Biochemist: The target is inosose isomerase from Actinomycetes.

Target sequence: MSTGSPSLACSANTLRRADLDTRVRAAAAAGFTGIGLRVSDYRDAGREDAAIRDLLAEHELRVLELEHTWDWSGAGDPVEDVVFRFADRIGVRQLNVPMFVDHPVATLVRGFAGLCDRAAAHGLLIGLEFLPYAHVRTLPAAAEIVGSADRPNGGLVIDLWHWFRSGATPADLQHVPADTIHSVQLCDVAPRAEADLMNEARHRRLLPGQGAGDTTAVLDALAAHGVRSPASVEVFSDVLDSSPAETAARLAFRAGAAVLERSSFTPTDRSPADEERTG

Starting minibinder: MTLREIVDEIIKKAESPVEAVEMLRDYIYENKPLDDDVYEALIYLMSMKNGPVPEARKLLKELFFEILVE

Backbone model:
Amino acid sequence: MSTGSPSLACSANTLRRADLDTRVRAAAAAGFTGIGLRVSDYRDAGREDAAIRDLLAEHELRVLELEHTWDWSGAGDPVEDVVFRFADRIGVRQLNVPMFVDHPVATLVRGFAGLCDRAAAHGLLIGLEFLPYAHVRTLPAAAEIVGSADRPNGGLVIDLWHWFRSGATPADLQHVPADTIHSVQLCDVAPRAEADLMNEARHRRLLPGQGAGDTTAVLDALAAHGVRSPASVEVFSDVLDSSPAETAARLAFRAGAAVLERSSFTPTDRSPADEERTG
Amino acid sequence: MTLREIVDEIIKKAESPVEAVEMLRDYIYENKPLDDDVYEALIYLMSMKNGPVPEARKLLKELFFEILVE
């Protein structure tokens, strides 16, 4: 196996029409060393943890990210039981969490801290995403929540689609500790934002380096800021949906590898046990 | 008609946020849309200004778990 291939994960959402078996095989064949899962993969595997674990081990894939719970502002979510089971029985580095409901910032800080505390018992990192079409809209807003919650396993996920469409710039990193950025999700954007940003985010993403986003420049800024994290390729695309999964995975890997090769950002591939931070 | 357009129609017809969630649940069970479409509809509904009250959010969480996890 070539030692020069970049360490990358294939988001579940890049191959969102394929079942788990197909996603795992396609991602491994394309050169990915990691994968994303969805909580529905547990249902689809017949609720058999061993089946999922054995499939991943057969293809030498590690689970970077799990998607997700989306209202963590209060008491636990029944989805959390499945998430924590994944962490315990299969091994998952992190849970990616958006926030779609408009809550006061104090509520979000308490909720995020609580989720982090529950997840810490399972060795799971929690990565907050900002989304320009929801209510935690910008990198600084998400960083304020993470920083105020002040939990060793709490941090950020930098999804480049949300970076581009929120208008983020490297200056927004100035007060964000580099070690709170848990991972980076690679994609690209068309030159003009659609009026319906949610529709664009879920249907019209482009492969890394193949749009008008300067993906390489963002990766350089993250590296210059000291970010050392895994990366995944997360491209919600109707075009990829219409392709065979093996073709889509190959395109995603090649595009992700190409932008990484042109940048100073080098993804790391570390287990959840290696991601401890003092709070 | 997309599931998001169905959500828009439900919002127009429903007399409360709780009723809107119940109507969405009925539609999903009857029509069995793709998982990604259900995700998009739930996100859309949750992200609305004046989105679901706590009781409706509880029902949405239960619906998500029932349809996509259970």
């Amino acid at each position: 196996m070539s030692t020069g291939s970049p360490s990358l994960a294939c988001s579940a959402n890049t191959l969102r029409r394929a079942d788990l078996d197909t996603r795992v095989r396609a991602a491994a064949a394309a050169g990915f060393t990691g994968i994303g899962l969805r909580v529905s993969d547990y249902r689809d595997a017949g609720r058999e943890d061993a089946a999922i674990r054995d499939l991943l081990a057969e293809h030498e894939l590690r689970v970077l990210e799990l998607e997700h719970t989306w209202d963590w502002s209060g008491a636990g979510d029944p989805v959390e039981d499945v998430v924590f089971r994944f962490a315990d029985r299969i091994g998952v580095r992190q849970l990616n969490v958006p926030m779609f409901v408009d809550h006061p910032v104090a509520t979000l800080v308490r909720g995020f801290a609580g989720l982090c505390d529950r997840a810490a018992a399972h060795g799971l990192l929690i990565g907050l995403e900002f989304l320009p079409y929801a209510h935690v809209r910008t990198l600084p807003a998400a960083a304020e929540i993470v920083g105020s919650a002040d939990r060793p396993n709490g941090g950020l996920v930098i999804d480049l689609w949300h970076w581009f469409r929120s208008g983020a710039t490297p200056a927004d990193l100035q007060h964000v500790p580099a070690d709170t950025i848990h991972s980076v999700q690679l994609c690209d954007v068309a030159p003009r934002a659609e009026a319906d940003l949610m529709n664009e985010a879920r249907h019209r993403r482009l492969l890394p380096g193949q749009g008008a986003g300067d993906t390489t420049a963002v990766l350089d800024a993250l590296a210059a800021h000291g970010v050392r994290s895994p990366a995944s390729v997360e491209v919600f695309s109707d075009v990829l949906d219409s392709s065979p999964a093996e073709t889509a995975a190959r395109l995603a890997f090649r595009a992700g590898a190409a932008v990484l090769e042109r940048s100073s950002f080098t993804p790391t591939d570390r287990s959840p046990a290696d991601e401890e931070r003092t709070g | 008609m997309t599931l998001r357009e169905i959500v828009d129609e439900i919002i127009k017809k429903a007399e409360s946020p709780v009723e809107a969630v119940e109507m969405l649940r009925d539609y999903i069970y009857e029509n069995k849309p793709l998982d990604d479409d259900v995700y998009e509809a739930l996100i859309y509904l949750m992200s609305m200004k004046n989105g679901p009250v706590p009781e409706a959010r509880k029902l949405l969480k239960e619906l998500f778990f029932e349809i996509l996890v259970e």

Structural biologist: All structures and binding effects here are predicted by computation, not measured.

Biochemist: The first candidate changes binder arginine 4 to threonine, glutamate 40 to aspartate and leucine 68 to glutamine. What happens?

Structural biologist: It is strongly disfavored by the calculation. In the starting design, our baseline, Arg4 and Glu40 form salt bridges with target Asp196 and Arg202 respectively, and the Leu68 backbone hydrogen-bonds to target Arg43. The candidate has no reliable placement. Shorter side chains may break those bridges, but no replacement can be singled out.

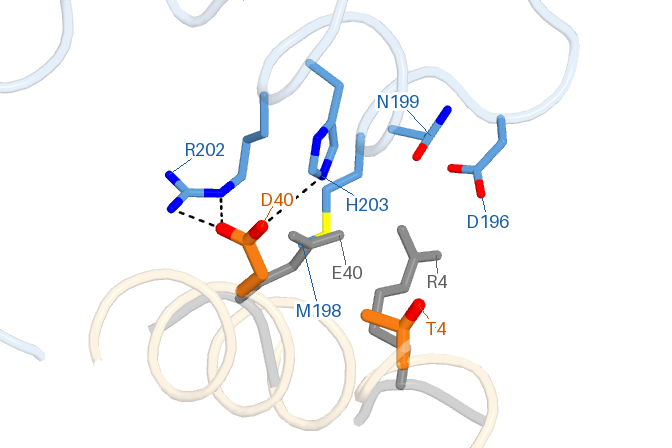
Glutamate 40 to aspartate and arginine 4 to threonine near target Asp196, Arg202 and His203, with old side chains gray, new ones orange and target residues blue. In every panel, a dashed line is a polar contact in that particular model; some don't hold up in repeat predictions, and the text doesn't count them.

Biochemist: What about aspartate 36 to leucine, in helix 3?

Structural biologist: That comes out behind in the prediction. Leucine still rests against target Arg16, but gives up aspartate's salt bridges to target Arg16 and Arg38. This positive patch probably prefers a negative partner.

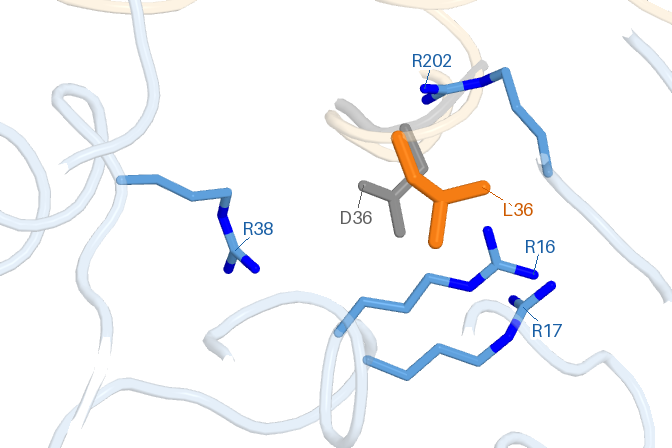
Aspartate 36 to leucine beside target Arg16 and Arg38.

Biochemist: And tyrosine 39 to leucine with methionine 48 to asparagine?

Structural biologist: The prediction is essentially unchanged, so the baseline stays. Both original residues only graze the target here, as does Leu39, while Asn48 makes no lasting contact. Elsewhere, binder Lys61 gains contact with target Trp70, and salt bridges to target Arg38 and Asp71 disappear.

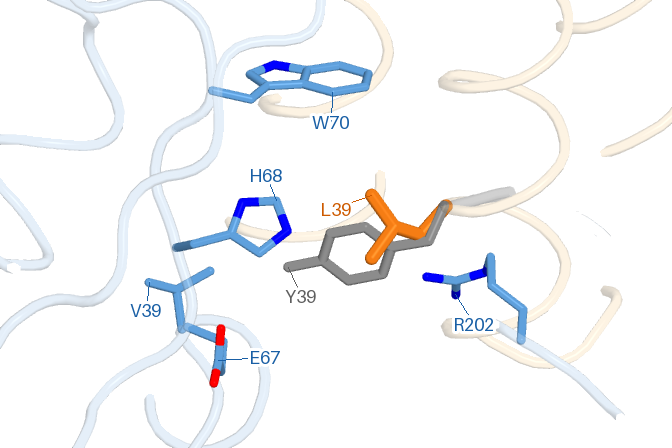
Tyrosine 39 to leucine near target His68, Trp70 and Arg202.

Biochemist: How does phenylalanine 64 to tyrosine fare, in helix 4?

Structural biologist: The modelled interface improves, and this becomes the baseline. The ring leaves target Val39 but stays against Trp70 and Val79, and it now hydrogen-bonds to the backbone of target His68. The added hydroxyl plausibly supplies a polar anchor while preserving most of the aromatic packing.

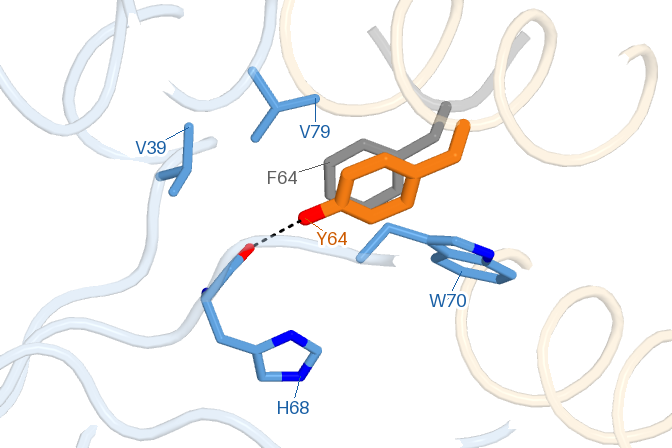
Phenylalanine 64 to tyrosine among target His68, Trp70 and Val79.

Biochemist: Suppose we change arginine 4 to methionine and phenylalanine 65 to tyrosine.

Structural biologist: The pair is predicted to diminish binding sharply. Methionine cannot reproduce the Arg4 salt bridge to target Asp196, and tyrosine brings a hydroxyl to where Phe65 meets the target's nonpolar Pro78 and Val79. Either could be costly, but there is no trustworthy bound structure to inspect.

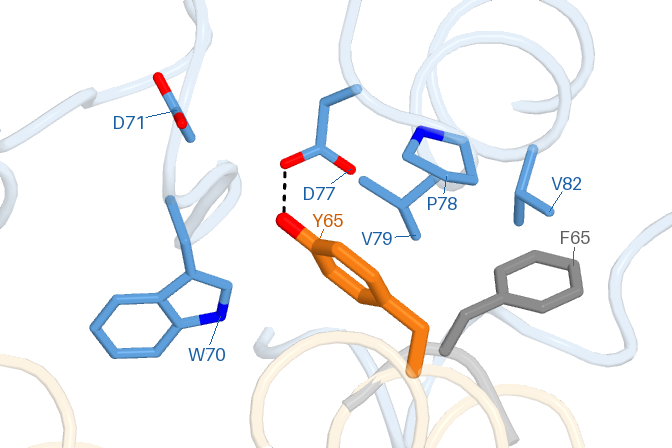
Phenylalanine 65 to tyrosine by target Pro78 and Val79.

Biochemist: What does isoleucine 43 to leucine do?

Structural biologist: The calculation disfavors it. Ile43, in helix 3, nestles against target Trp70, Phe100 and Met198. Leucine loses Trp70, and binder Met46 loses target Phe100. Since the two side chains are alike in size and hydrophobicity, the position of the branch seems to matter.

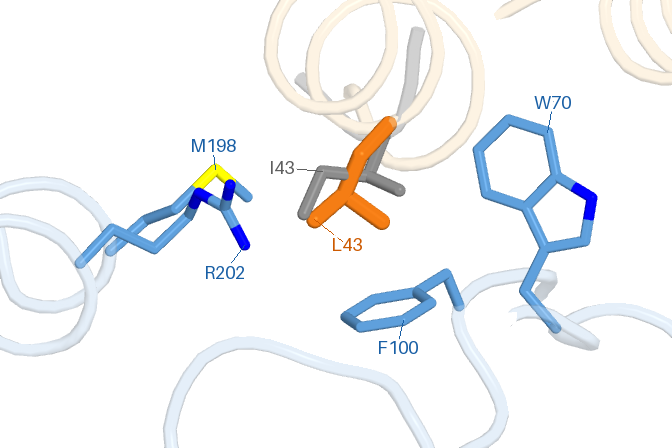
Isoleucine 43 to leucine amid target Trp70, Phe100 and Met198.

Biochemist: And serine 47 to isoleucine together with proline 52 to lysine?

Structural biologist: This candidate comes out ahead in the prediction, and both replacements join the baseline. Ser47 only brushes the target, whereas Ile47 lies against its Phe100, Tyr133 and Ala134 and makes a backbone hydrogen bond to its His135. In the binder's loop, Pro52 has no regular partner, while Lys52 forms a salt bridge with target Asp102. Hydrophobic burial and charge pairing may both contribute.

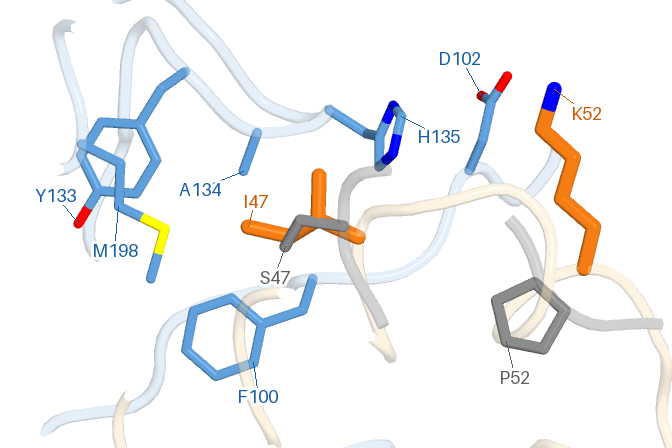
Serine 47 to isoleucine and proline 52 to lysine with target Phe100, Asp102 and Tyr133.

Biochemist: What follows from leucine 42 to valine and methionine 46 to tyrosine?

Structural biologist: The modelled interface deteriorates badly. Both positions keep their partners, and Tyr46 even adds a hydrogen bond to target Asp71, but binder Ile47 loses its hold on target Ala134 and His135. The rigid ring might displace its neighbor, though the contacts hardly explain so large a drop.

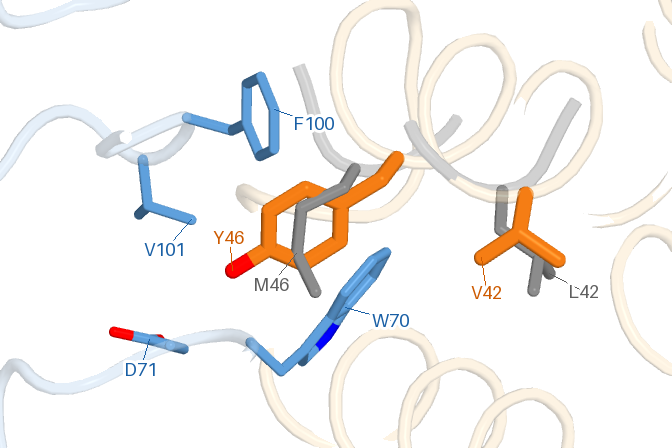
Leucine 42 to valine and methionine 46 to tyrosine near target Trp70, Asp71 and Phe100.

Biochemist: Consider tyrosine 39 to aspartate, methionine 48 to lysine and glutamate 55 to lysine.

Structural biologist: They come out about level in the prediction and are not kept. In this baseline, Tyr39 lies against target His68, Trp70 and Arg202. Asp39 loses that packing, retains a hydrogen bond to His68 and forms a salt bridge with Arg202, while binder Glu40 loses its own bridge there. These shifts may cancel. Neither lysine engages the target steadily.

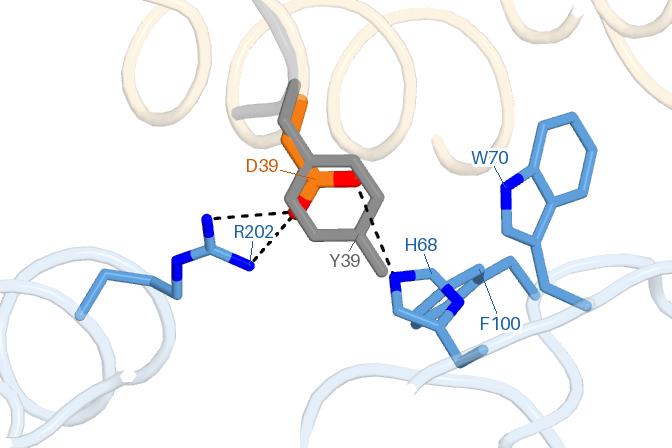
Tyrosine 39 to aspartate beside target His68, Trp70 and Arg202.

Biochemist: How about glutamate 40 to methionine, leucine 42 to lysine and phenylalanine 65 to tryptophan?

Structural biologist: That falls far behind in the prediction, with no dependable binding arrangement. It removes the carboxylate that engages target Arg202 and His203, puts a charge where Leu42 touches target Trp70, and enlarges the ring beside target Pro78 and Val79. Any of these could be responsible.

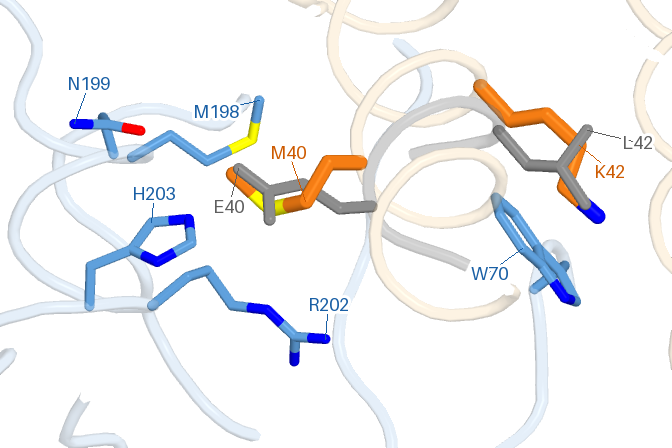
Glutamate 40 to methionine and leucine 42 to lysine near target Trp70, Arg202 and His203.

Biochemist: What does leucine 68 to glutamine do alone?

Structural biologist: Predicted binding hardly moves, and the baseline stands. The Leu68 backbone hydrogen bond to target Arg43 gives way to packing against target Val39 and Ser40. Such tolerance suggests that the first candidate suffers mainly from its other replacements, although the baseline differs.

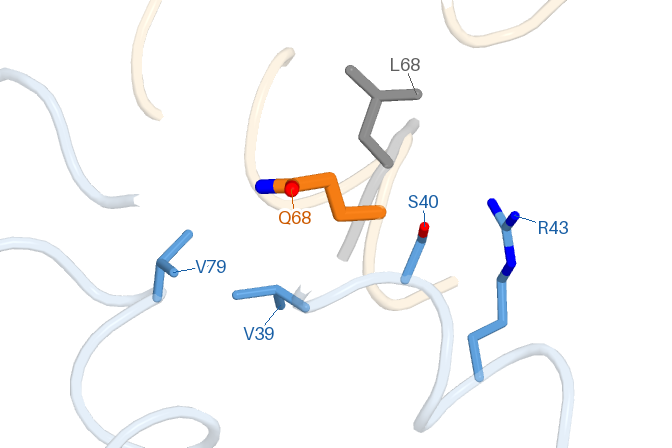
Leucine 68 to glutamine by target Val39, Ser40 and Arg43.

Biochemist: And glutamate 40 to alanine, leucine 42 to valine and phenylalanine 65 to proline?

Structural biologist: The calculation heavily disfavors them and yields no convincing complex. Alanine cannot pair with target Arg202, valine offers target Trp70 less surface, and proline removes the ring from target Pro78 and Val79 while possibly distorting helix 4. Their separate effects are unknown.

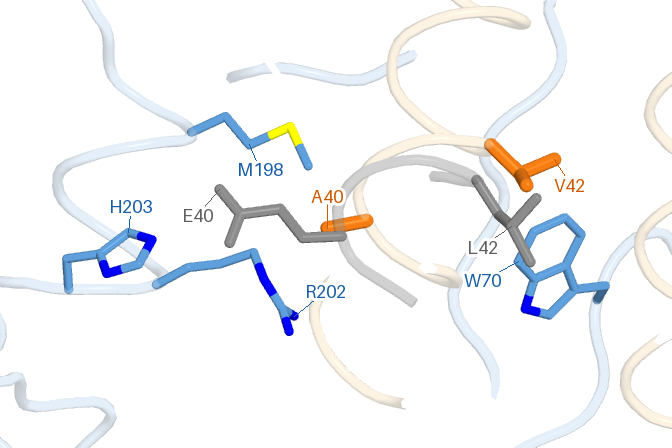
Glutamate 40 to alanine and leucine 42 to valine, overlaid on the earlier design's pose, near target Trp70 and Arg202.

Biochemist: What about asparagine 50 to alanine, tyrosine 64 to valine and leucine 68 to phenylalanine?

Structural biologist: Together they are predicted to boost binding, and all enter the baseline. Val64 keeps target Trp70 but gives up Val79 and the hydrogen bond to His68. Phe68 leans on target Ser40 in place of the backbone bond to Arg43, and loop position 50 has no steady contact either way. Binder Tyr39 gains a hydrogen bond to Trp70, Leu60 settles against that ring, and Lys61 bonds to the backbone of target Gly76. Binder Asp35 also escapes the like charge of target Asp44. The benefit may lie in this wider resettling.

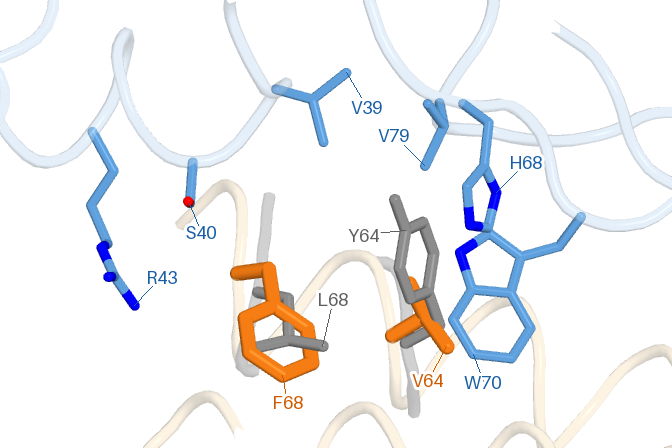
Tyrosine 64 to valine and leucine 68 to phenylalanine with target Ser40, Trp70 and Val79.

Biochemist: How does aspartate 37 to leucine compare?

Structural biologist: The calculation shows no real preference, so Asp37 stays. Either residue merely skims target Arg17. Binder Leu34 and Asp36 gain packing against that arginine, perhaps offset by Asp36 nearing target Asp241 and Glu40 losing its salt bridge to target Arg202.

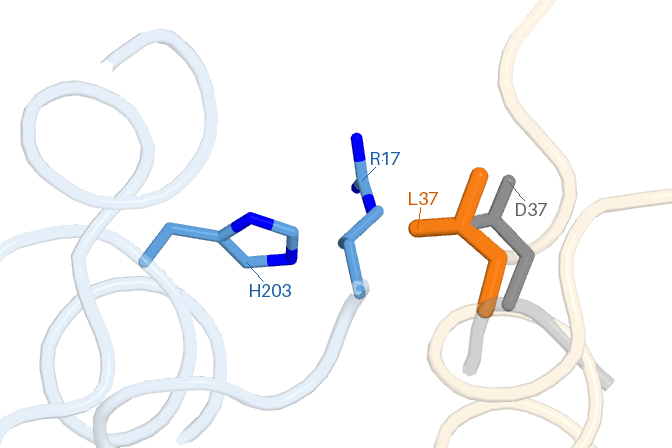
Aspartate 37 to leucine near target Arg17 and His203.

Biochemist: And leucine 34 to phenylalanine, isoleucine 43 to valine and phenylalanine 68 to alanine?

Structural biologist: These are predicted to diminish binding. Position 34 remains peripheral and Val43 keeps isoleucine's partners, but Ala68 scarcely reaches target Ser40. Binder Asp35 also loses its salt bridge to target Arg43, and Lys61 its bond to target Gly76. The smaller side chains may loosen the fit, though neither is tested alone.

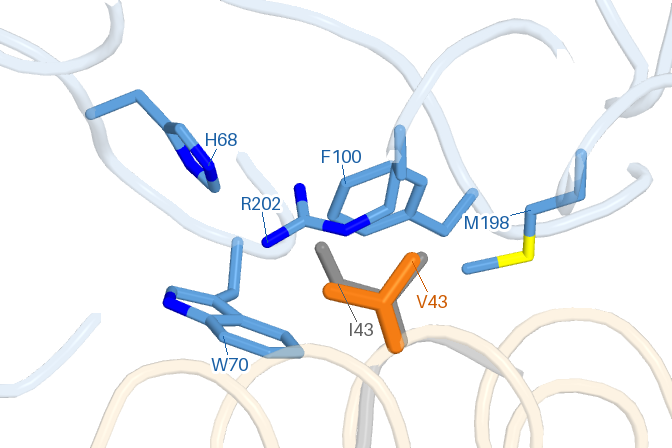
Isoleucine 43 to valine among target Trp70, Phe100 and Met198.

Biochemist: What happens with tyrosine 39 to phenylalanine and methionine 46 to glutamate?

Structural biologist: The modelled interface deteriorates. Phe39 keeps the ring packing but lacks tyrosine's hydrogen bonds to target His68 and Trp70. Glu46 bonds to Trp70, yet brings negative charge close to target Asp71, which loses its salt bridge with binder Lys61. Both the missing hydroxyl and the repulsion are plausible causes.

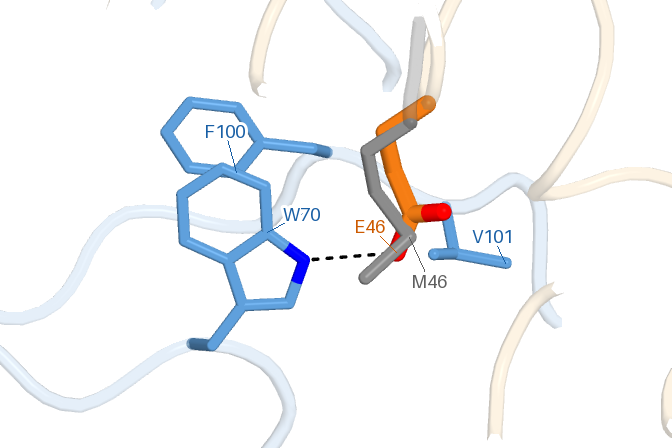
Methionine 46 to glutamate beside target Trp70, Phe100 and Val101.

Biochemist: Which design is best overall?

Structural biologist: The current baseline, which is far ahead of the start in the prediction and has a confidently modelled interface. It carries serine 47 to isoleucine, asparagine 50 to alanine, proline 52 to lysine, phenylalanine 64 to valine and leucine 68 to phenylalanine.

Its sequence: MTLREIVDEIIKKAESPVEAVEMLRDYIYENKPLDDDVYEALIYLMIMKAGKVPEARKLLKELVFEIFVE

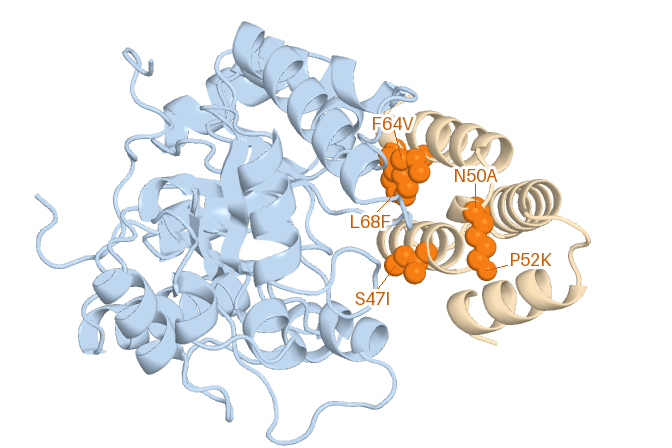
The final complex, with the target pale blue, the binder pale orange and side chains that differ from the start as orange spheres.

Biochemist: So what does this target want from a binder?

Structural biologist: The predictions favor a hydrophobic face on helices 3 and 4. Binder Leu42, Ile43, Met46, Ile47, Leu60 and Val64 cover the target's Trp70, Phe100, Val101, Tyr133 and Met198, while Phe65 covers its Pro78 and Val79. Position 43 prefers isoleucine to leucine. Tyrosine beats phenylalanine at 64, though valine serves alongside Ala50 and Phe68. Tyr39 adds hydrogen bonds, but is replaceable in some combinations.

Around that face, they favor complementary charges: binder Asp35, Asp36 and Glu40 opposite target arginines, Arg4 opposite target Asp196, and Arg57 and Lys61 opposite target Asp71. They argue against leucine at 36 and, from combined replacements only, against removing the charge at 4 or 40, altering Leu42 or Phe65, or placing tyrosine or glutamate at 46.